Engineer: The target is an ESAT-6-like protein from Eubacteriales: MSAFSVTASQLRKKAEDLTNLNSRLKNEIGTLEGYENQLASMWEGQAQAAFRNAFNNDKGQMNAFATAIDQYVTALLNIAAKYEQAEQKNQEIASSRTYK

The starting nanobody, numbered sequentially along its chain, is: QVQLVQSGGGLVQAGGSLRLSCAASVRLSSLFSMGWYRQAPGKQRELVADIYINGATVYADSGKGRFTISRDNAKNTVYLQMNRLKPEDTAVYYCHARLLGSGGEEAWGQGTQVTVSS

Modelled complex:
């Protein structure tokens, strides 16, 4: 196995690990939103509004982080594909030279 | 064991279009990726396109801008739309899947011939 092929496999494995972690994060954000809804229903007026505003800001930051992780995963997968393509071209060159 | 059943393919004139389909025996949500590789006679099997569980798509340079990969989760099926086909696209196309999880198990479809005449 060439260095390019091993690198593509390693990058895909890391991308999978990050994807799994990000899925857990997204699930936890949903769980927290459920708890926020339950807790917000226990208040009225200004206290309720303040609690909801703080949570909505925090949720926005968590969603932005999850989006950034997805973008990073996509970048890793594109890099992995580039390494794989380079290895395939190298193998074609080596094969064409063997039978001259 | 994940089974991948391919359909589509065949003979088409240069400039034409084909759509390849690949149906999985499992929900697509249990797969990390699905996609296509191709192999022309005397060449190495090469990536064509992948779609990942998070929706990311990756295209090899040879088909970029002409090929589009998509999925239908309800049908457990992934599609490759190939437009403006060239004779250089002639190859056997293999559906590929990678299972989600630490085992990294892969599955391959049976292959389908795509022939582009000049």
């Amino acid at each position: 196995m060439s260095a390019f092929s091993v690198t593509a496999s390693q990058l895909r494995k890391k991308a999978e690990d990050l994807t799994n972690l990000n899925s857990r994060l997204k699930n936890e954000i949903g769980t927290l939103e459920g708890y926020e809804n339950q807790l917000a229903s226990m208040w009225e007026g200004q206290a309720q509004a303040a609690f909801r505003n703080a949570f909505n800001n925090d949720k926005g930051q968590m969603n932005a982080f999850a989006t950034a992780i997805d973008q990073y995963v996509t970048a890793l997968l594109n890099i992995a594909a580039k390494y794989e393509q380079a290895e395939q071209k190298n193998q074609e060159i080596a094969s064409s030279r063997t039978y001259k | 064991q994940v089974q991948l059943v391919q359909s589509g393919g065949g003979l088409v004139q240069a400039g034409g279009s084909l759509r390849l389909s690949c149906a999985a025996s499992v929900r697509l949500s249990s797969l990390f990726s699905m996609g296509w590789y191709r192999q022309a006679p005397g060449k190495q099997r090469e990536l064509v396109a992948d779609i990942y569980i998070n929706g990311a798509t990756v295209y090899a340079d040879s088909g970029k801008g002409r090929f589009t990969i998509s999925r239908d989760n309800a049908k457990n099926t992934v599609y490759l739309q190939m437009n403006r086909l060239k004779p250089e696209d002639t190859a056997v196309y293999y559906c590929h899947a990678r299972l989600l999880g630490s085992g990294g198990e892969e599955a391959w479809g049976q292959g389908t011939q795509v022939t582009v005449s000049s």

Analyst: All structures and outcomes here are computed, and none has been confirmed by experiment.

Engineer: Does the binder's S102->I variant gain or lose affinity compared with the starting design?

Analyst: It is predicted to lose a great deal. S102, in the CDR3 loop, only grazes target K13, and with isoleucine the binder has no reliable placement. A greasy branch may suit this spot beside a charged lysine poorly. Serine stays.

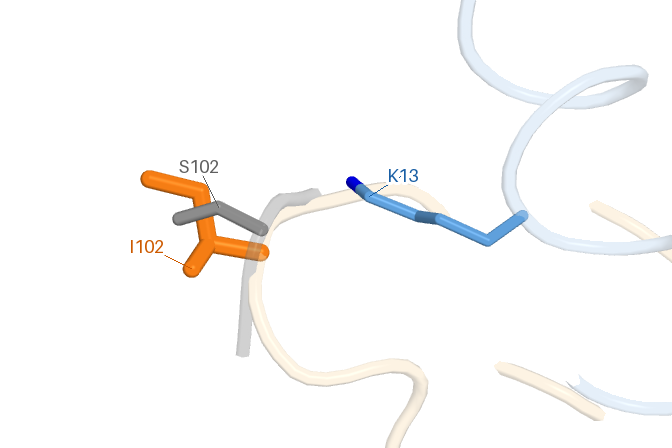
S102->I near target K13, with the old side chain gray, the new one orange and target residues blue. Here and below, any dashes link polar atoms that lie close in one sampled model; the text goes by what most predictions agree on, which may be fewer bonds.

Engineer: Should Y52->T with R98->F be avoided?

Analyst: Yes, predicted binding drops sharply. Y52, in CDR2, hydrogen-bonds to target R12 and rests against target L77. R98, in CDR3, also lies against R12, despite their like charges. Phenylalanine would remove that repulsion, but threonine lacks tyrosine's reach. No dependable complex emerges, and the blame can't be divided.

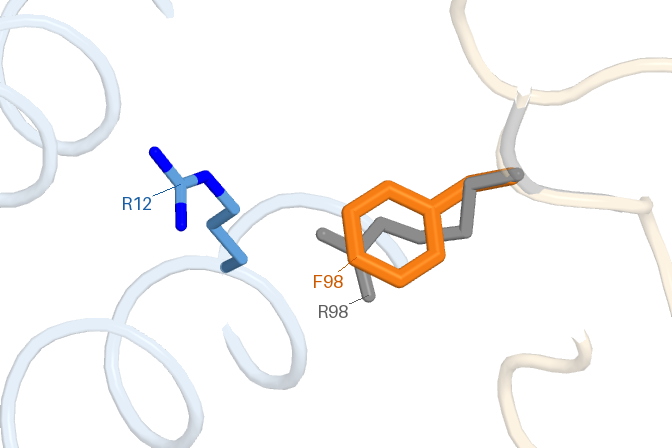
R98->F beside target R12, with the variant laid onto the earlier design's pose.

Engineer: What is your best estimate for N54->K with L99->K: stronger, weaker or preserved binding?

Analyst: Much weaker, by this estimate. N54, in CDR2, brushes target T19, D70, V73 and T74, while L99, in CDR3, brushes target E16. Lysines might seem suited to those nearby acids, yet the docking becomes uncertain. The old contacts don't explain why.

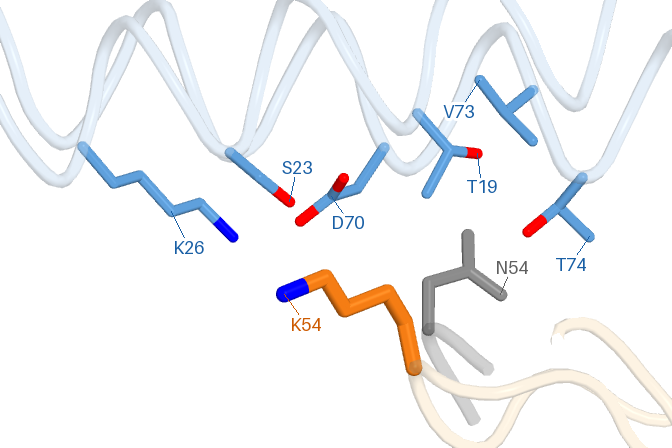
N54->K with target T19, S23, K26, D70, V73 and T74.

Engineer: Is the Y52->P variant a poorer binder than the best design so far?

Analyst: Yes, far poorer in the prediction, with no settled position on the target. Proline has neither the hydroxyl to bond with target R12 nor the aromatic ring to cover L77, and it may also distort CDR2.

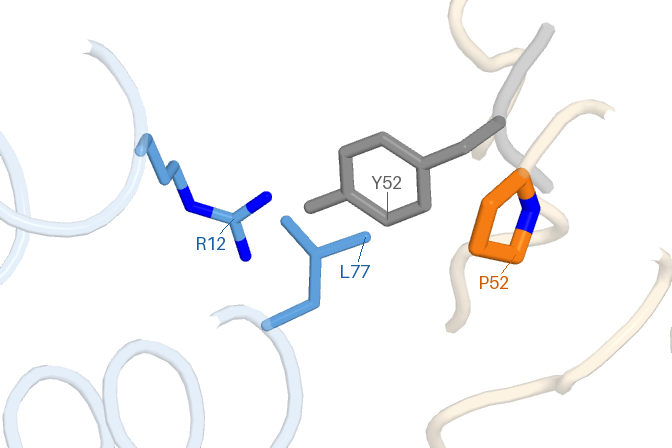
Y52->P with target R12 and L77.

Engineer: Real talk, is G101->S bad news for binding?

Analyst: Yes, predicted binding suffers badly. G101, in CDR3, hydrogen-bonds through its backbone to target E16. Serine could in principle do the same, so that contact doesn't explain why the variant can't be placed reliably. The starting design remains the best so far.

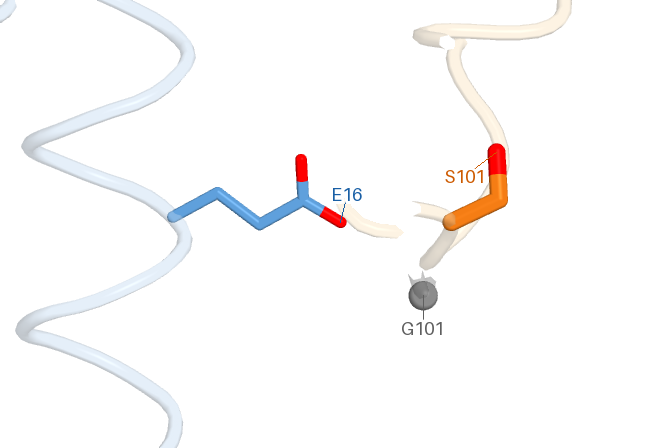
G101->S beside target E16.

Engineer: Does the L100->R variant gain or lose affinity?

Analyst: It gains predicted affinity. Leucine at this CDR3 position lies against target E16, whereas arginine hydrogen-bonds to target N20. A long, polar side chain plausibly suits this polar stretch of helix better. Elsewhere, binder F32 adds packing against R12 and L77, and binder K43 forms a salt bridge with E92, although binder D61 loses its backbone bond to Q85. This becomes the best design so far, and R100 carries forward.

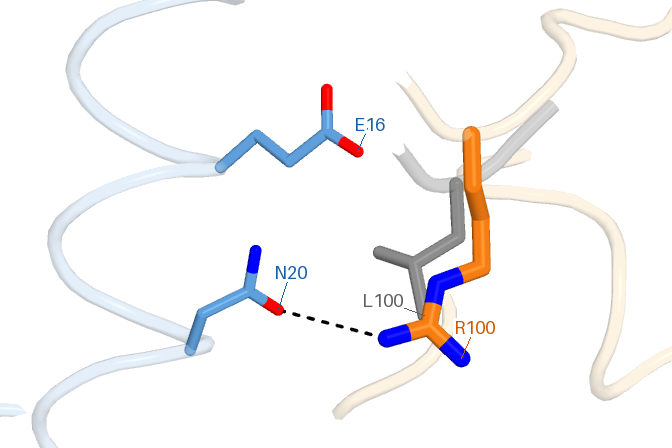
L100->R with target E16 and N20.

Engineer: Should V58->L be avoided?

Analyst: Yes, modelled binding falls steeply. V58, in CDR2, sits against target L77 and N78, and the leucine variant has no trustworthy fit. Both residues are hydrophobic, so I suspect shape: leucine is longer and branches farther from the backbone, which may crowd the helix.

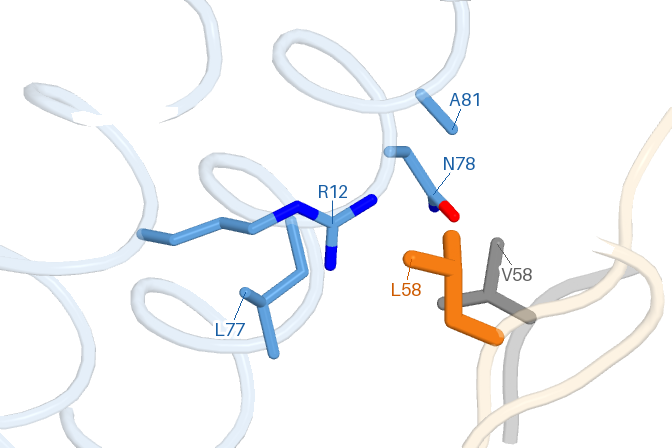
V58->L with target R12, L77, N78 and A81.

Engineer: Would you estimate that F32->Y with A56->K strengthens, weakens or preserves binding?

Analyst: It weakens it greatly, by this estimate. F32, in CDR1, nestles among target R12, A15, E16 and L77, and A56, in CDR2, touches target T74. The variant's orientation is unresolved. An added hydroxyl or a long, charged lysine could each disturb a close fit, and this pair doesn't separate them.

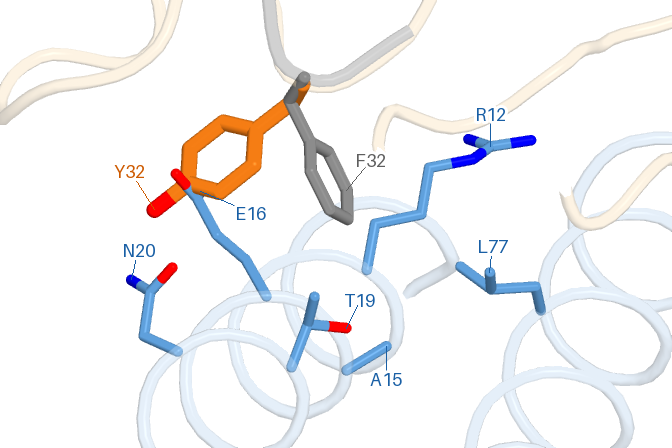
F32->Y with target R12, A15, E16, T19, N20 and L77, the variant laid onto the earlier design's pose.

Engineer: Is the variant with D50->W and Y52->I a poorer binder?

Analyst: Yes, it is predicted to be poorer. D50, in CDR2, hardly reaches target R12, while tryptophan lies against R12, L77 and A81. I52 keeps the L77 contact but cannot make tyrosine's hydrogen bond to R12. Binder F32 trades R12 for T19, and binder K43 loses its salt bridge. The extra hydrophobic packing apparently fails to repay those losses, so neither substitution is kept.

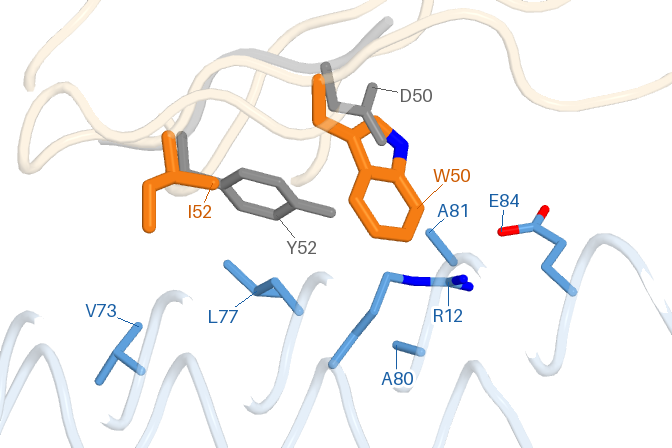
D50->W and Y52->I with target R12, V73, L77, A80, A81 and E84.

Engineer: Honestly, is F32->L with R100->L bad news?

Analyst: Yes, computed binding suffers heavily, and no convincing complex forms. The pair removes F32's ring and R100's bond to target N20. Since the starting design docks with L100, suspicion falls on L32, which may be too small to fill the space between target A15 and L77.

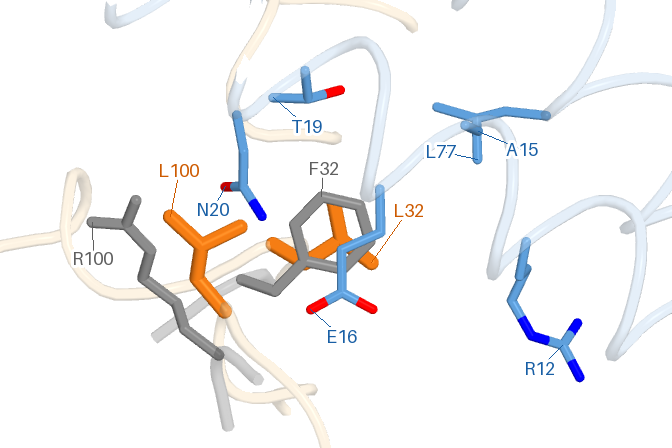
F32->L and R100->L with target R12, A15, E16, T19, N20 and L77.

Engineer: Does the A56->D variant gain or lose affinity?

Analyst: It loses much of its predicted affinity. Alanine's methyl group rests on target T74, but with aspartate the binding arrangement is unclear. Putting a negative charge against the helix, near target D70 and the hydrophobic L77, is probably costly.

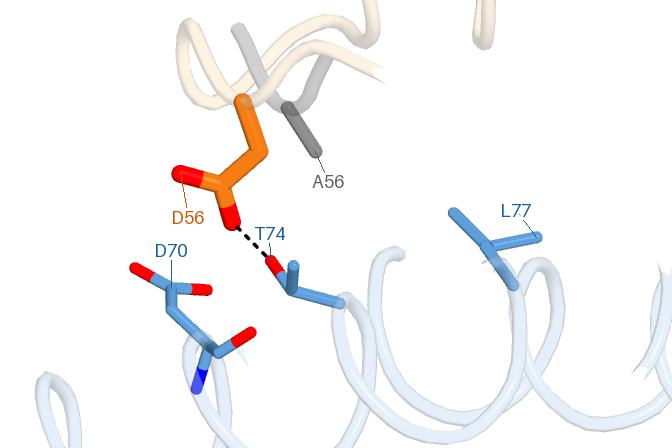
A56->D with target D70, T74 and L77.

Engineer: Should Y52->E with S102->E be avoided?

Analyst: Yes, expected binding drops a long way. The glutamates could in theory pair with target R12 and K13, but the prediction supports no definite placement. Losing Y52's ring against L77 is a plausible cause, though E102 may contribute.

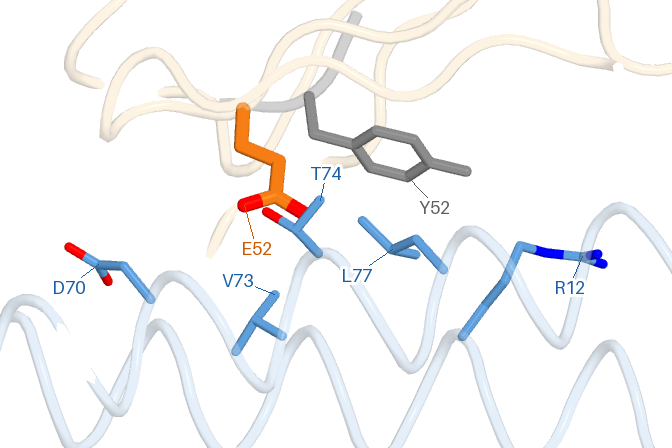
Y52->E with target R12, D70, V73, T74 and L77.

Engineer: What is your estimate for F32->L with Y52->N?

Analyst: Binding weakens severely, by this estimate. Both original rings contact target R12 and L77, and with the smaller replacements the binder finds no clear seat. That fits a need for aromatic cover here, without showing which loss matters more.

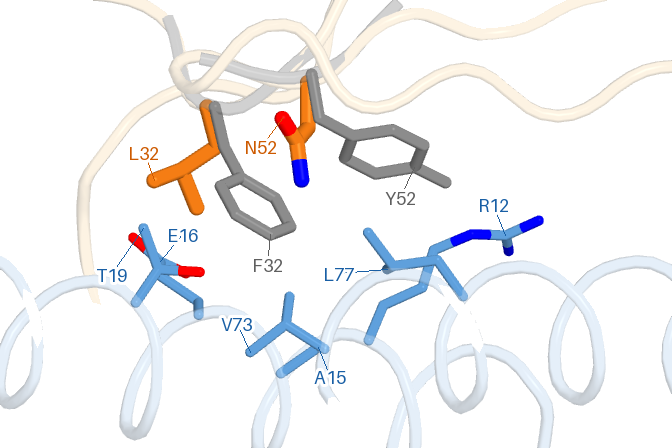
F32->L and Y52->N with target R12, A15, E16, T19, V73 and L77, the variant laid onto the earlier design's pose.

Engineer: Is the variant with A56->I and G101->E a poorer binder?

Analyst: No, it is predicted to be about equivalent. I56 extends alanine's contact with target T74 to V73 and L77, and E101 retains the backbone bond to E16. However, binder F32 loses L77 and binder R100 loses its bond to N20, so gains and losses may cancel. Position 101 evidently need not be glycine, at least alongside I56. Neither substitution carries forward.

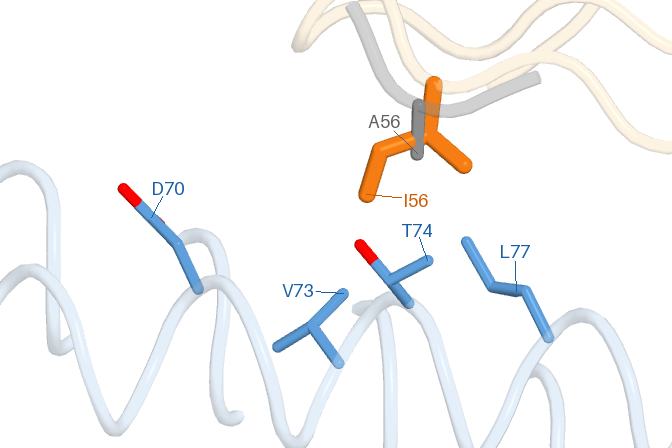
A56->I with target D70, V73, T74 and L77.

Engineer: Real talk, is Y52->M with S102->L bad news?

Analyst: Yes, predicted binding suffers greatly, leaving the docking in doubt. Methionine cannot reproduce tyrosine's hydrogen bond to target R12, and leucine puts another hydrophobic side chain near target K13. Either could be responsible.

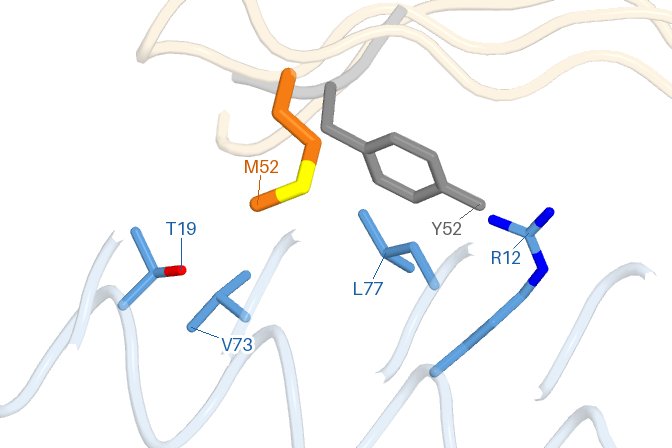
Y52->M with target R12, T19, V73 and L77.

Engineer: Does S102->D alone gain or lose affinity?

Analyst: Neither; predicted affinity is roughly conserved. Where serine only skims target K13, aspartate presses against it and forms a salt bridge. The cost of stripping water from both charges may offset their attraction. The best design so far keeps serine.

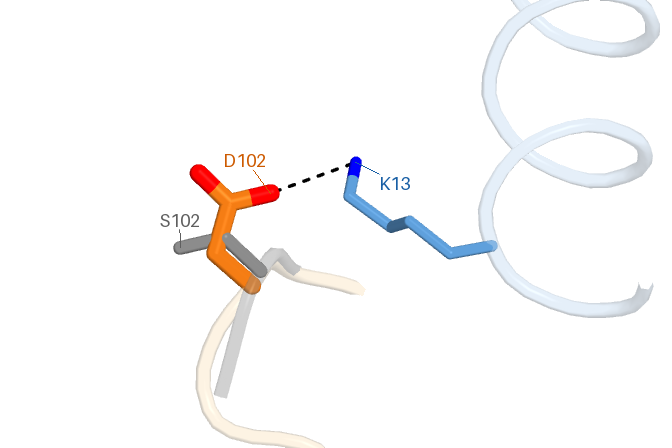
S102->D beside target K13.

Engineer: Should F32->P be avoided?

Analyst: Yes, modelled binding plunges, and no credible arrangement remains. Proline is unlikely to span target R12, A15, E16 and L77 as phenylalanine does, and it may also reshape CDR1.

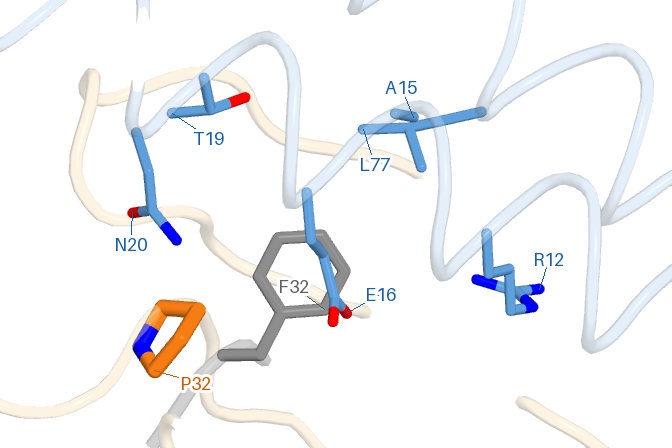
F32->P with target R12, A15, E16, T19, N20 and L77.

Engineer: Does N54->Q with T57->L strengthen, weaken or preserve binding, by your estimate?

Analyst: It strengthens it, by this estimate. N54 only brushes target T19, D70 and V73. Glutamine, one carbon longer, settles against T19 and V73 and hydrogen-bonds to T74 and the backbone of D70. Position 57, also in CDR2, has no lasting target contact before or after, and binder K43 loses its salt bridge to E92. Glutamine's reach is the likelier explanation, but L57 could help indirectly. Both substitutions are kept.

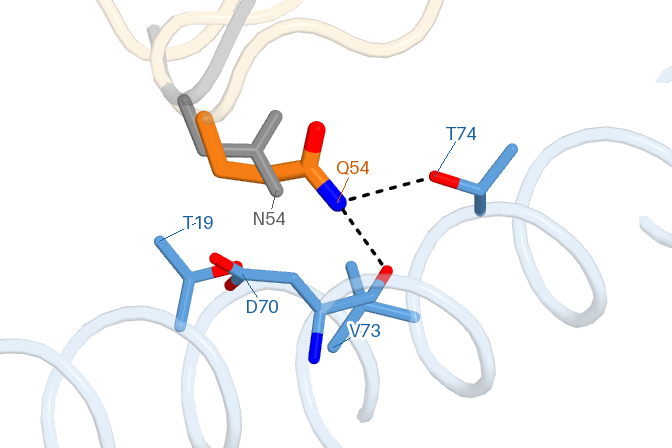
N54->Q with target T19, D70, V73 and T74.

Engineer: Which design is best overall?

Analyst: The one combining L100->R, N54->Q and T57->L. It is predicted to bind far better than the start, with moderate confidence in its interface. Its sequence is: QVQLVQSGGGLVQAGGSLRLSCAASVRLSSLFSMGWYRQAPGKQRELVADIYIQGALVYADSGKGRFTISRDNAKNTVYLQMNRLKPEDTAVYYCHARLRGSGGEEAWGQGTQVTVSS

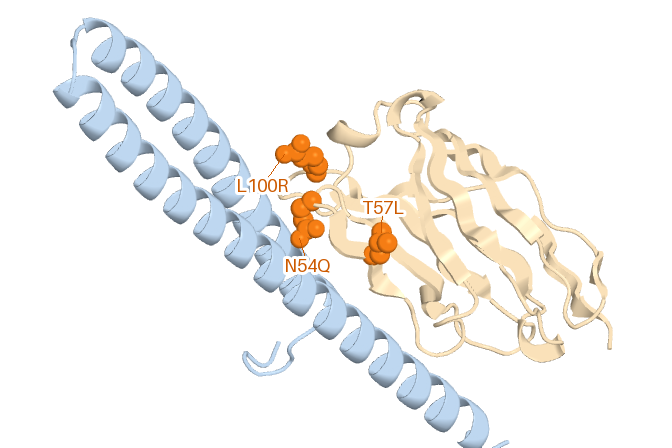
The whole final complex, with the target pale blue, the binder pale orange and side chains that differ from the start as orange spheres.

Engineer: What does this target want from a binder?

Analyst: The predictions favor aromatic cover of the helical surface around target R12 and L77. That comes from binder F32 and Y52, whose hydroxyl also bonds to R12, with the compact V58 against L77 and N78. Around them, the predictions favor long, polar side chains: R100 reaching target N20, and Q54, introduced together with L57, reaching D70 and T74. The backbone at binder position 101 holds target E16.

The binder's framework also contributes, with Y37 bonding to target E84, L47 against A81, and Q44 and R45 along the stretch from Q88 to E92, though no variant probes these positions.

The predictions argue against replacing F32 or Y52, and against leucine at 58, aspartate at 56, serine at 101 and isoleucine at 102. They also caution that added contacts, even a salt bridge to target K13, need not improve binding.